Designing a minibinder against a DUF7684 domain-containing protein

The target is a DUF7684 domain-containing protein from Pseudomonadota.

Target sequence: MRYAHICLLNVFMKIEYLNIKPNAENLSVLSSEPFRAIVVVEEPVSPEWRHNLSRSLVKAGCLYMMAWGIEASSWDDSVDHANLEAFSYGDIPKEKCVMTTWHDNEPLEAVFTYSKRLAHHPVLDLEKTVIVHIASTSKESDYLSMYIDI

Starting binder sequence: MKTEEEKKKIEEKLGGNKLYQKYLMAKLKLKEKKKKGETISKEEADKFLEIADELEEVVEVFSEGEEYGTKKFALAQHMLHNAYVIKELIEELK

Predicted structure:
């Protein structure tokens, strides 16, 4: 009973990591459920590539996006525009609105805390969080450990 | 202190999602002005401040009695943050 209880609790806490190289071709983000995205930007990318990834995130079911790193405010803009574009700049249904934040002058740990504590969607329970790491080098173990330990 | 009817009207603004889209558009417009190095007129600033004030009013009603960690508290904090962002952007553009 105690072992099985522990296993079931871990299944309900989902944190994933996706490393995407800057300006990589063939962006396809897939998710079986709505999710939070923590977009960690370590390298500059073209505006067109940023917008294409933002569209992919929204299409895949991202409903909360937190941007940190290089041009974080522009990533916030790109996801907001992708959300508006999906509805032809008309009314966005409340269950499809994407909440966005950007985080300047904070350590990444603060963004992870925000994700765990404050990044609730007004309509849907978001059980899955994806760290979308835009960098030439993977930091999967470090970032997953940091998120889990907060 | 607001009446129960006034509280219901304010809560209905959130249910319609129009306030969200309103402050989203305001934020995007102000950030675009900043990127272009533009300034803001008093008339424009007053219009955007009205949106920030509406957010703060809704936050007061929406967060009344809410505990940390609830969806309502989290939404209220997100809206309050955006009200401050709008006000900060206006000051930067003056």
């Amino acid at each position: 009973m105690r072992y099985a209880h522990i296993c079931l609790l871990n299944v309900f806490m989902k944190i994933e990591y996706l490393n995407i190289k800057p300006n990589a071709e063939n962006l396809s983000v897939l998710s079986s459920e709505p999710f939070r995205a923590i977009v960690v930007v370590e390298e500059p990318v073209s505006p067109e590539w940023r917008h294409n990834l933002s569209r992919s995130l929204v299409k895949a079911g991202c409903l909360y996006m937190m941007a940190w790193g290089i041009e974080a405010s522009s990533w916030d803009d790109s996801v907001d525009h992708a959300n508006l574009e999906a509805f032809s700049y008309g009314d966005i249904p409340k269950e499809k609105c994407v909440m966005t934040t950007w985080h300047d002058n904070e350590p990444l740990e603060a963004v992870f805390t925000y994700s765990k504590r404050l990044a609730h969607h007004p309509v849907l329970d978001l059980e899955k969080t994806v760290i979308v790491h835009i960098a030439s080098t993977s930091k999967e173990s470090d970032y997953l450990s940091m998120y889990i330990d907060i | 202190m607001k009446t129960e009817e006034e509280k219901k009207k304010i809560e209905e603004k959130l249910g319609g999602n129009k306030l969200y889209q309103k402050y989203l558009m305001a934020k995007l417009k102000l950030k675009e002005k900043k990127k272009k190095g533009e300034t803001i007129s008093k008339e424009e600033a007053d219009k955007f401040l009205e949106i920030a004030d509406e957010l703060e009013e809704v936050v007061e009603v929406f967060s009344e009695g809410e505990e940390y960690g609830t969806k309502k508290f989290a939404l209220a904090q997100h809206m309050l943050h955006n009200a401050y962002v709008i006000k900060e952007l206006i000051e930067e553009l003056k």

All structures and outcomes described here are computed predictions, and none has been measured.

Trial 1. The binder changes Asn17→Leu and Gln21→Asn together score below the starting design, our first template. Leu17 rests against the target's Lys94, Cys97 and Pro122 but gives up asparagine's hydrogen bond to the Ile92 backbone. The shorter Asn21 still bonds to the target's Gly90 backbone and adds a bond to Asp91, yet loses Leu84 and Ile92. A looser hold on this target loop may be the cost, though either change could be responsible.

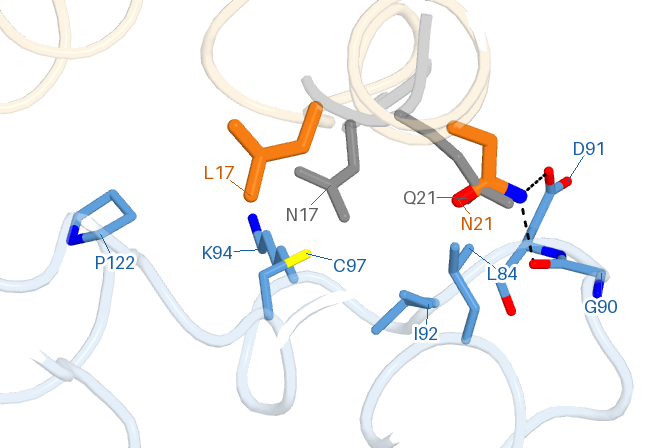
Asn17→Leu and Gln21→Asn near target Leu84, Gly90, Asp91, Ile92, Lys94, Cys97 and Pro122, with old side chains gray, new ones orange and target residues blue. Here and below, any dashes link polar atoms that lie close in one sampled model; the text goes by what most predictions agree on, which may be fewer bonds.

Trial 2. Lys27→Glu, in the binder's second helix, scores far below the template. The lysine forms salt bridges with the target's Asp76 and Asp80 and a hydrogen bond with Thr100. Glutamate loses these and sets a negative charge beside Asp76, Asp77 and Asp80. Exchanging attraction for repulsion probably explains the large drop.

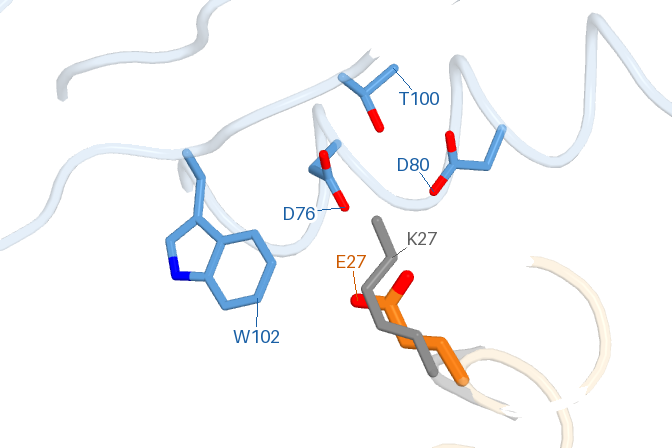
Lys27→Glu with target Asp76, Asp80, Thr100 and Trp102.

Trial 3. Further along that helix, Lys31→Phe underperforms in silico. Lysine makes salt bridges to the target's Asp76 and Asp77, hydrogen-bonds to Ser73 and lies against Trp102. Phenylalanine keeps only a contact with Asp77. Its ring offers neither a charge nor a hydrogen-bond donor, so it seems poorly suited to this acidic surface.

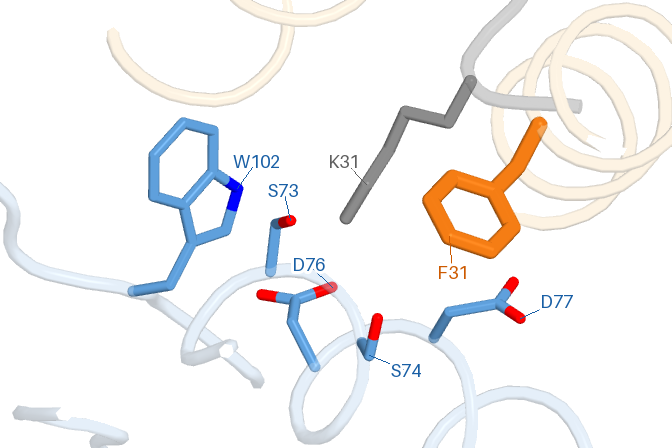
Lys31→Phe with target Ser73, Asp76, Asp77 and Trp102.

Trial 4. Asp46→Asn, in the binder's third helix, is predicted to be harmless but brings no gain, so the template stays. Neither side chain has a lasting contact with the target, which is probably why removing the charge matters so little.

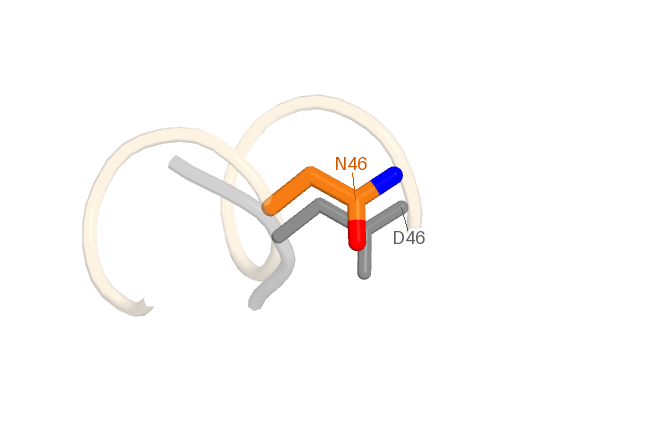
Asp46→Asn, with no target residue near enough to draw.

Trial 5. Leu24→Lys, in the binder's second helix, outperforms the template in silico. Leucine lies against the target's Asp80 and Leu84. Lysine preserves that packing, reaches Ile92, and adds a salt bridge to Asp80 and a hydrogen bond to the Val98 backbone. Its hydrocarbon stem apparently does the leucine's job while its charged tip finds polar partners, outweighing hydrogen bonds lost by nearby binder residues. Lys24 joins the template.

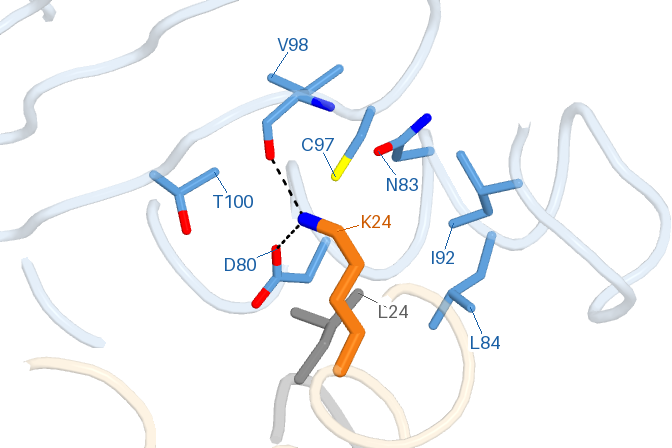
Leu24→Lys with target Asp80, Leu84, Ile92 and Val98.

Trial 6. Gly15→Ala, His78→Leu and Val85→Thr are together predicted to be helpful, and all enter the template. Binder position 15, in the first helix, only grazes the target before and after. In the fourth helix, Leu78 meets the target's Met99 as histidine does, while Thr85 lacks valine's steady contact with Trp102. Elsewhere, binder Asn17 regains its bond to the target's Ile92 backbone. Leucine may be a better nonpolar partner for methionine, and alanine generally stabilizes helices, but no single change can be credited.

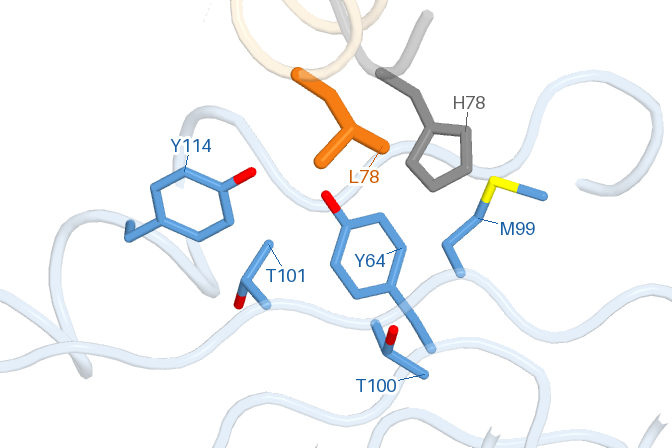
His78→Leu with target Tyr64, Met99, Thr100 and Tyr114.

Trial 7. With Lys31→Gly and Lys71→Thr, the binder scores below the template. Glycine abandons the salt bridge to the target's Asp77. Lys71, in the binder's fourth helix, lies along the target's His120 and Pro122, bonds to the His121 backbone and pairs with Asp125. Threonine packs and hydrogen-bonds only at His120. Each change removes a charge pair, so both may contribute.

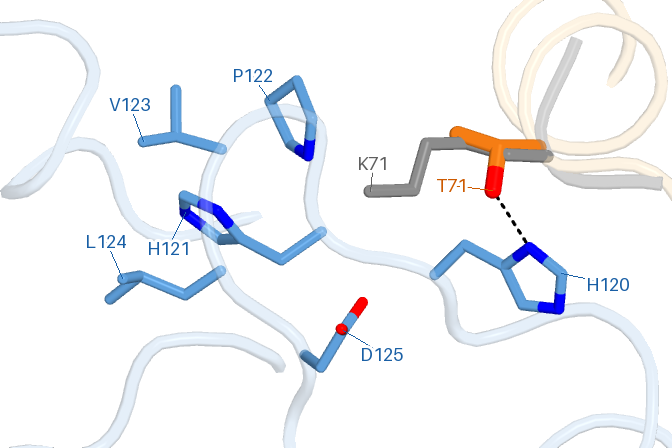
Lys71→Thr with target His120, His121, Pro122 and Asp125.

Trial 8. Gln21→Glu, in the binder's second helix, is predicted to be harmful. Glutamine contacts the target's Leu84 and Ile92 and hydrogen-bonds to the backbones of Gly90 and Ile92. Glutamate retains Ile92 but loses Leu84 and Gly90, and brings its charge close to Asp91. Although binder Lys18 gains a salt bridge to that aspartate, the site seems to prefer a neutral amide, which can donate hydrogen bonds as well as accept them.

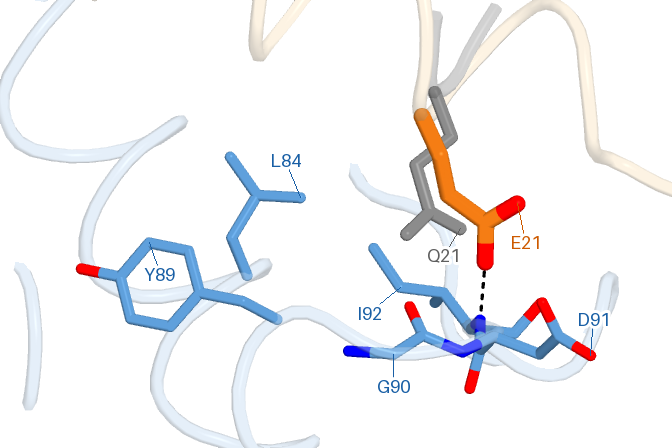
Gln21→Glu with target Leu84, Gly90, Asp91 and Ile92.

Trial 9. Combining Tyr20→Arg, Gln21→Ala and Phe73→His yields a binder that underperforms in silico. Tyr20 lies against the target's Cys97 and Met99 and bonds to the Thr100 backbone. Arginine keeps Cys97 but shifts toward Ile92 and Lys94, where binder Asn17 loses its contacts. Ala21 retains only packing against the target's Ile92, and His73 lacks phenylalanine's contact with Leu118. Any of these losses could matter.

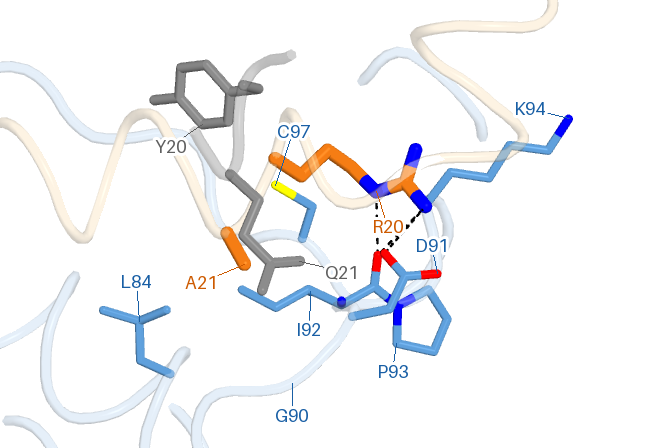
Tyr20→Arg and Gln21→Ala with target Leu84, Gly90, Ile92, Lys94 and Cys97.

Trial 10. Lys27→Glu, made this time on the current template, scores below it. Here the binder's lysine pairs with the target's Asp76, Asp77 and Asp80, and glutamate confronts them all with a like charge. It does touch Trp102, and binder Lys31 picks up a salt bridge to Asp76, but these apparently cannot offset the repulsion.

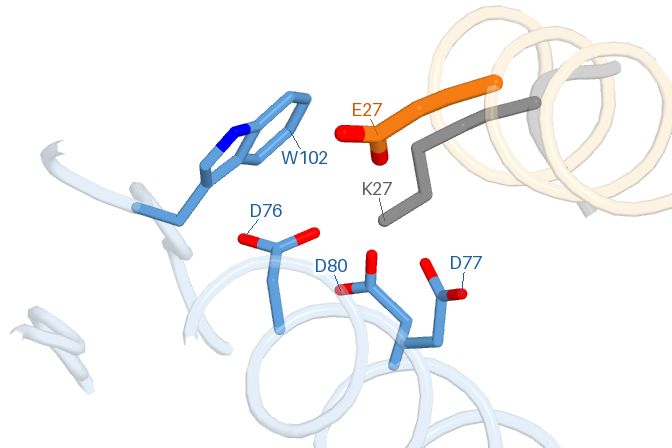
Lys27→Glu with target Asp76, Asp77, Asp80 and Trp102.

Trial 11. Asn17→Pro, Leu28→Lys and Gly69→Ser are predicted to be harmful as a set. Proline touches the target's Ile92 and Lys94 but cannot supply asparagine's hydrogen bond. Leu28 fits against the target's Asp77, Asp80 and His81, whereas lysine only brushes His81 and Tyr89, so a nearby acid does not guarantee a salt bridge. In the binder's loop, Ser69 loses glycine's backbone bond to target His120. The individual costs cannot be separated.

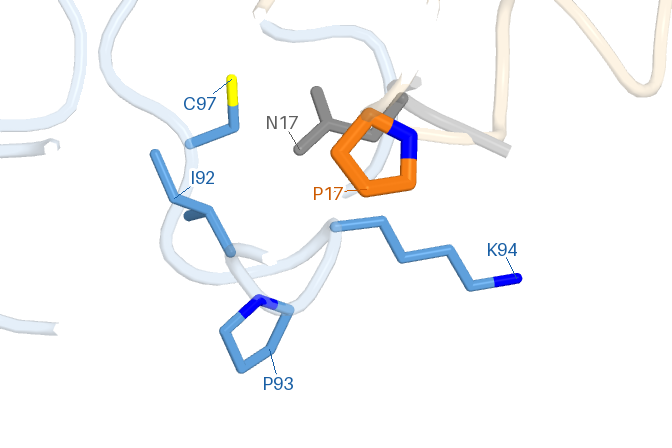
Asn17→Pro with target Ile92, Pro93, Lys94 and Cys97.

Trial 12. A binder carrying Lys18→His, Gln21→Met and Lys27→Asn underperforms the template in silico. Position 18 has no steady partner either way. Met21 packs against the target's Ile92 but loses Leu84 and glutamine's backbone hydrogen bonds. Asn27, short and neutral, hardly reaches the aspartates that lysine pairs with. The losses at 21 and 27 are the likelier causes, although neither is isolated here.

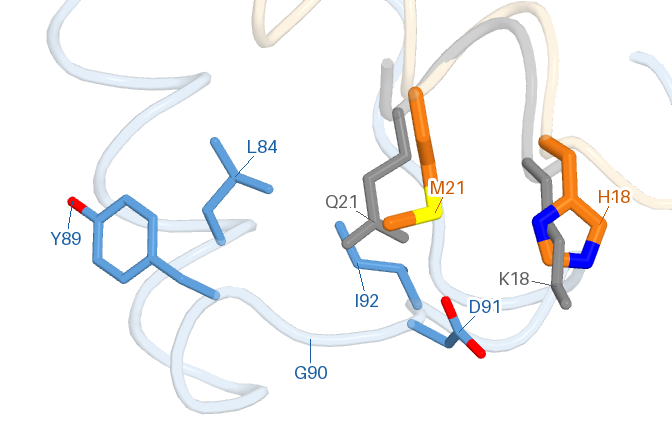
Gln21→Met and Lys18→His with target Leu84, Gly90, Asp91 and Ile92.

Trial 13. Ile90→Val, in the binder's fourth helix, scores about level with the template and is not kept. Neither residue engages the target steadily, and trimming one carbon leaves the interface contacts as they are.

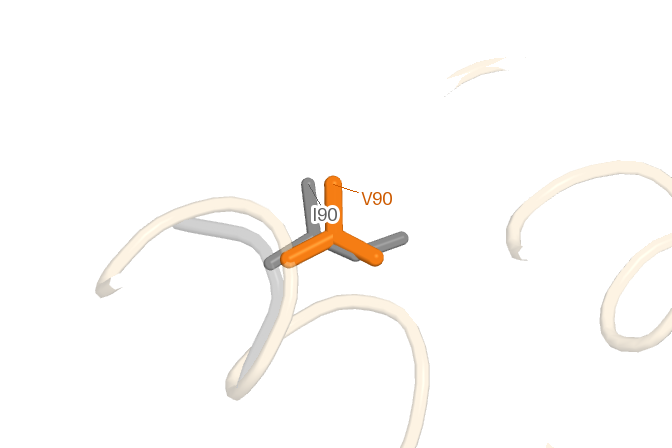
Ile90→Val, with no target residue close enough to show.

Trial 14. In the binder's loop, Tyr68→Phe is predicted to be harmless, and the template remains as it is. Phenylalanine loses tyrosine's contact with the target's Leu118, and binder Gly69 loses its backbone bond to His120. The level result suggests that these contacts contribute little here.

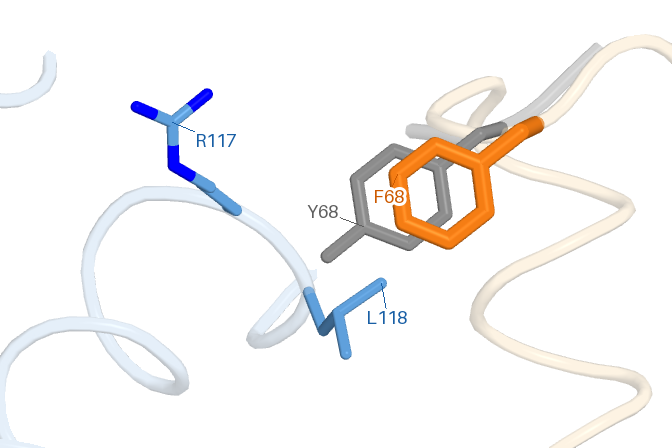
Tyr68→Phe with target Arg117 and Leu118.

Trial 15. Ala15→Leu with Ala74→Gly scores above the template, and both are carried forward. Binder position 15 goes from skimming the target's Lys94 to skimming Pro122 and Val123. In the fourth helix, Ala74 packs against the target's Leu118 and His120, while glycine hardly touches Leu118. Binder Tyr68 gains a contact with target Arg117. The helices may settle differently, but the contacts do not clearly explain the gain or assign it to either change.

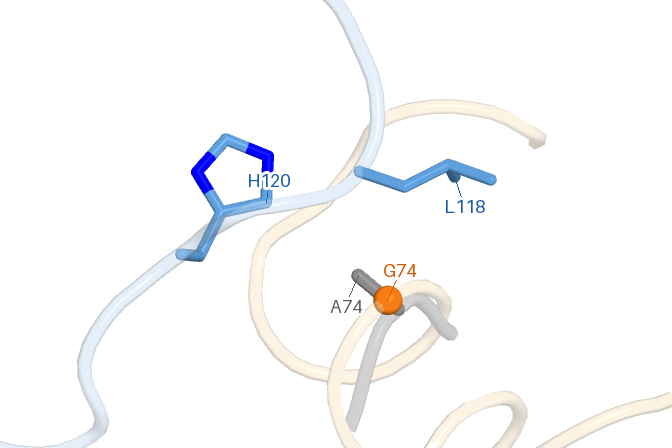
Ala74→Gly with target Leu118 and His120.

Trial 16. Thr70→Val and Lys71→Gly jointly underperform in silico. Binder loop position 70 makes only glancing contact in either form. Gly71 gives up lysine's packing, its bond to the target's His121 backbone and its salt bridge to Asp125. Binder Tyr68 and Gly69 also lose their partners. Removing the lysine plausibly loosens this whole region, though valine may share the responsibility.

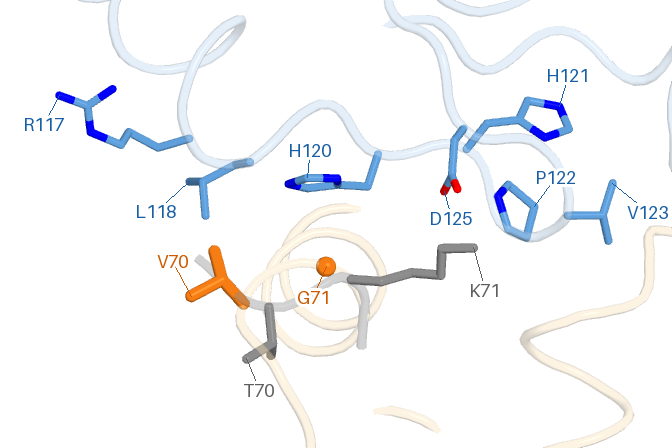
Thr70→Val and Lys71→Gly with target Arg117, Leu118, His120, His121, Pro122 and Asp125.

Trial 17. Asn17→Ser, in the binder's second helix, scores about the same as the template and is not adopted. Like asparagine, serine bonds to the target's Ile92 backbone and touches Lys94 and Cys97. A small polar side chain seems sufficient, even though binder Tyr20 loses its contacts with target Cys97 and Thr100.

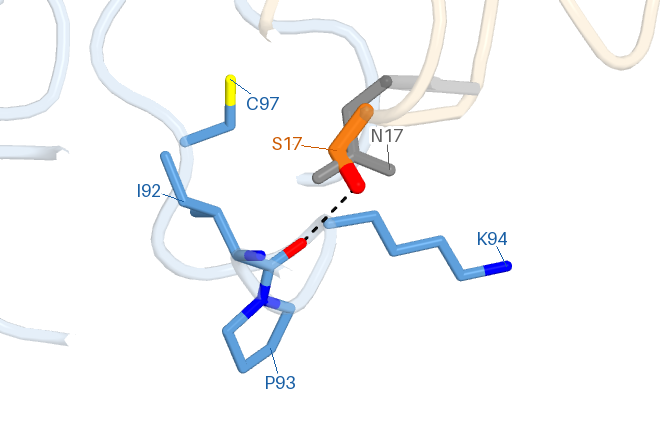
Asn17→Ser with target Ile92, Lys94 and Cys97.

Trial 18. On its own, Lys71→Ala is predicted to be harmful. Alanine still touches the target's His120 but loses Pro122, the His121 backbone bond and the Asp125 salt bridge. This isolates a position altered only in combination in trials 7 and 16, and suggests that lysine's reach and charge matter here.

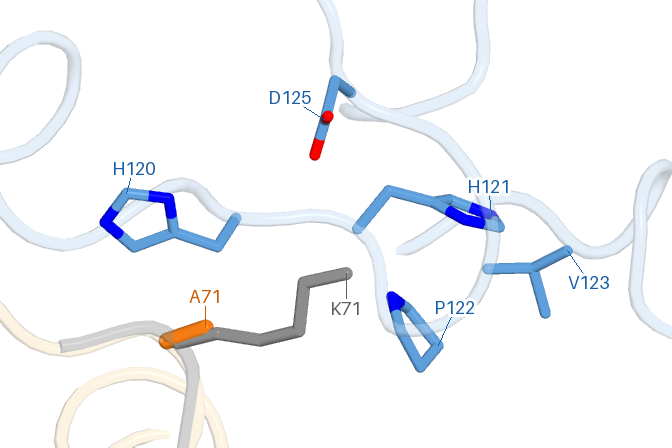
Lys71→Ala with target His120, His121, Pro122 and Asp125.

The best design is the template from trial 15, which differs from the start by Gly15→Leu, Leu24→Lys, Ala74→Gly, His78→Leu and Val85→Thr. It scores far above the starting design, and its interface is predicted with confidence.

Final binder sequence: MKTEEEKKKIEEKLLGNKLYQKYKMAKLKLKEKKKKGETISKEEADKFLEIADELEEVVEVFSEGEEYGTKKFGLAQLMLHNAYTIKELIEELK

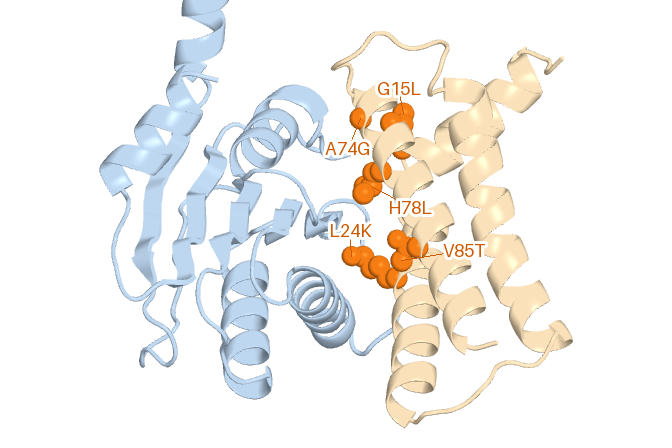
The final complex, with the target pale blue, the binder pale orange and side chains that differ from the start as orange spheres.

The predictions favor a binder that meets the target's acidic residues with long, positive side chains. Binder Lys24, Lys27 and Lys31 face the patch formed by target Asp76, Asp77 and Asp80, while binder Lys71 reaches across the target's His120 loop to Asp125. Each of these positions has support from a single change. At the target's Gly90 to Ile92 backbone, the predictions favor neutral hydrogen-bonding groups on the binder: glutamine at 21, and asparagine or serine at 17.

Packing completes the modelled interface, though its parts are less well tested. Binder Tyr20 and Leu78 meet target Met99, and binder Leu28 lies against target Asp77, Asp80 and His81. Binder Phe73 covers target Leu118, while binder His81 and Thr85 touch target Trp102 in the final model. Leu15 and Gly74 are favored as a pair, for unclear reasons, and conservative changes at binder positions 46, 68 and 90 make little difference. The changes to avoid, by these predictions, are a negative charge at binder position 21 or especially 27, phenylalanine at 31, and a short side chain at 71.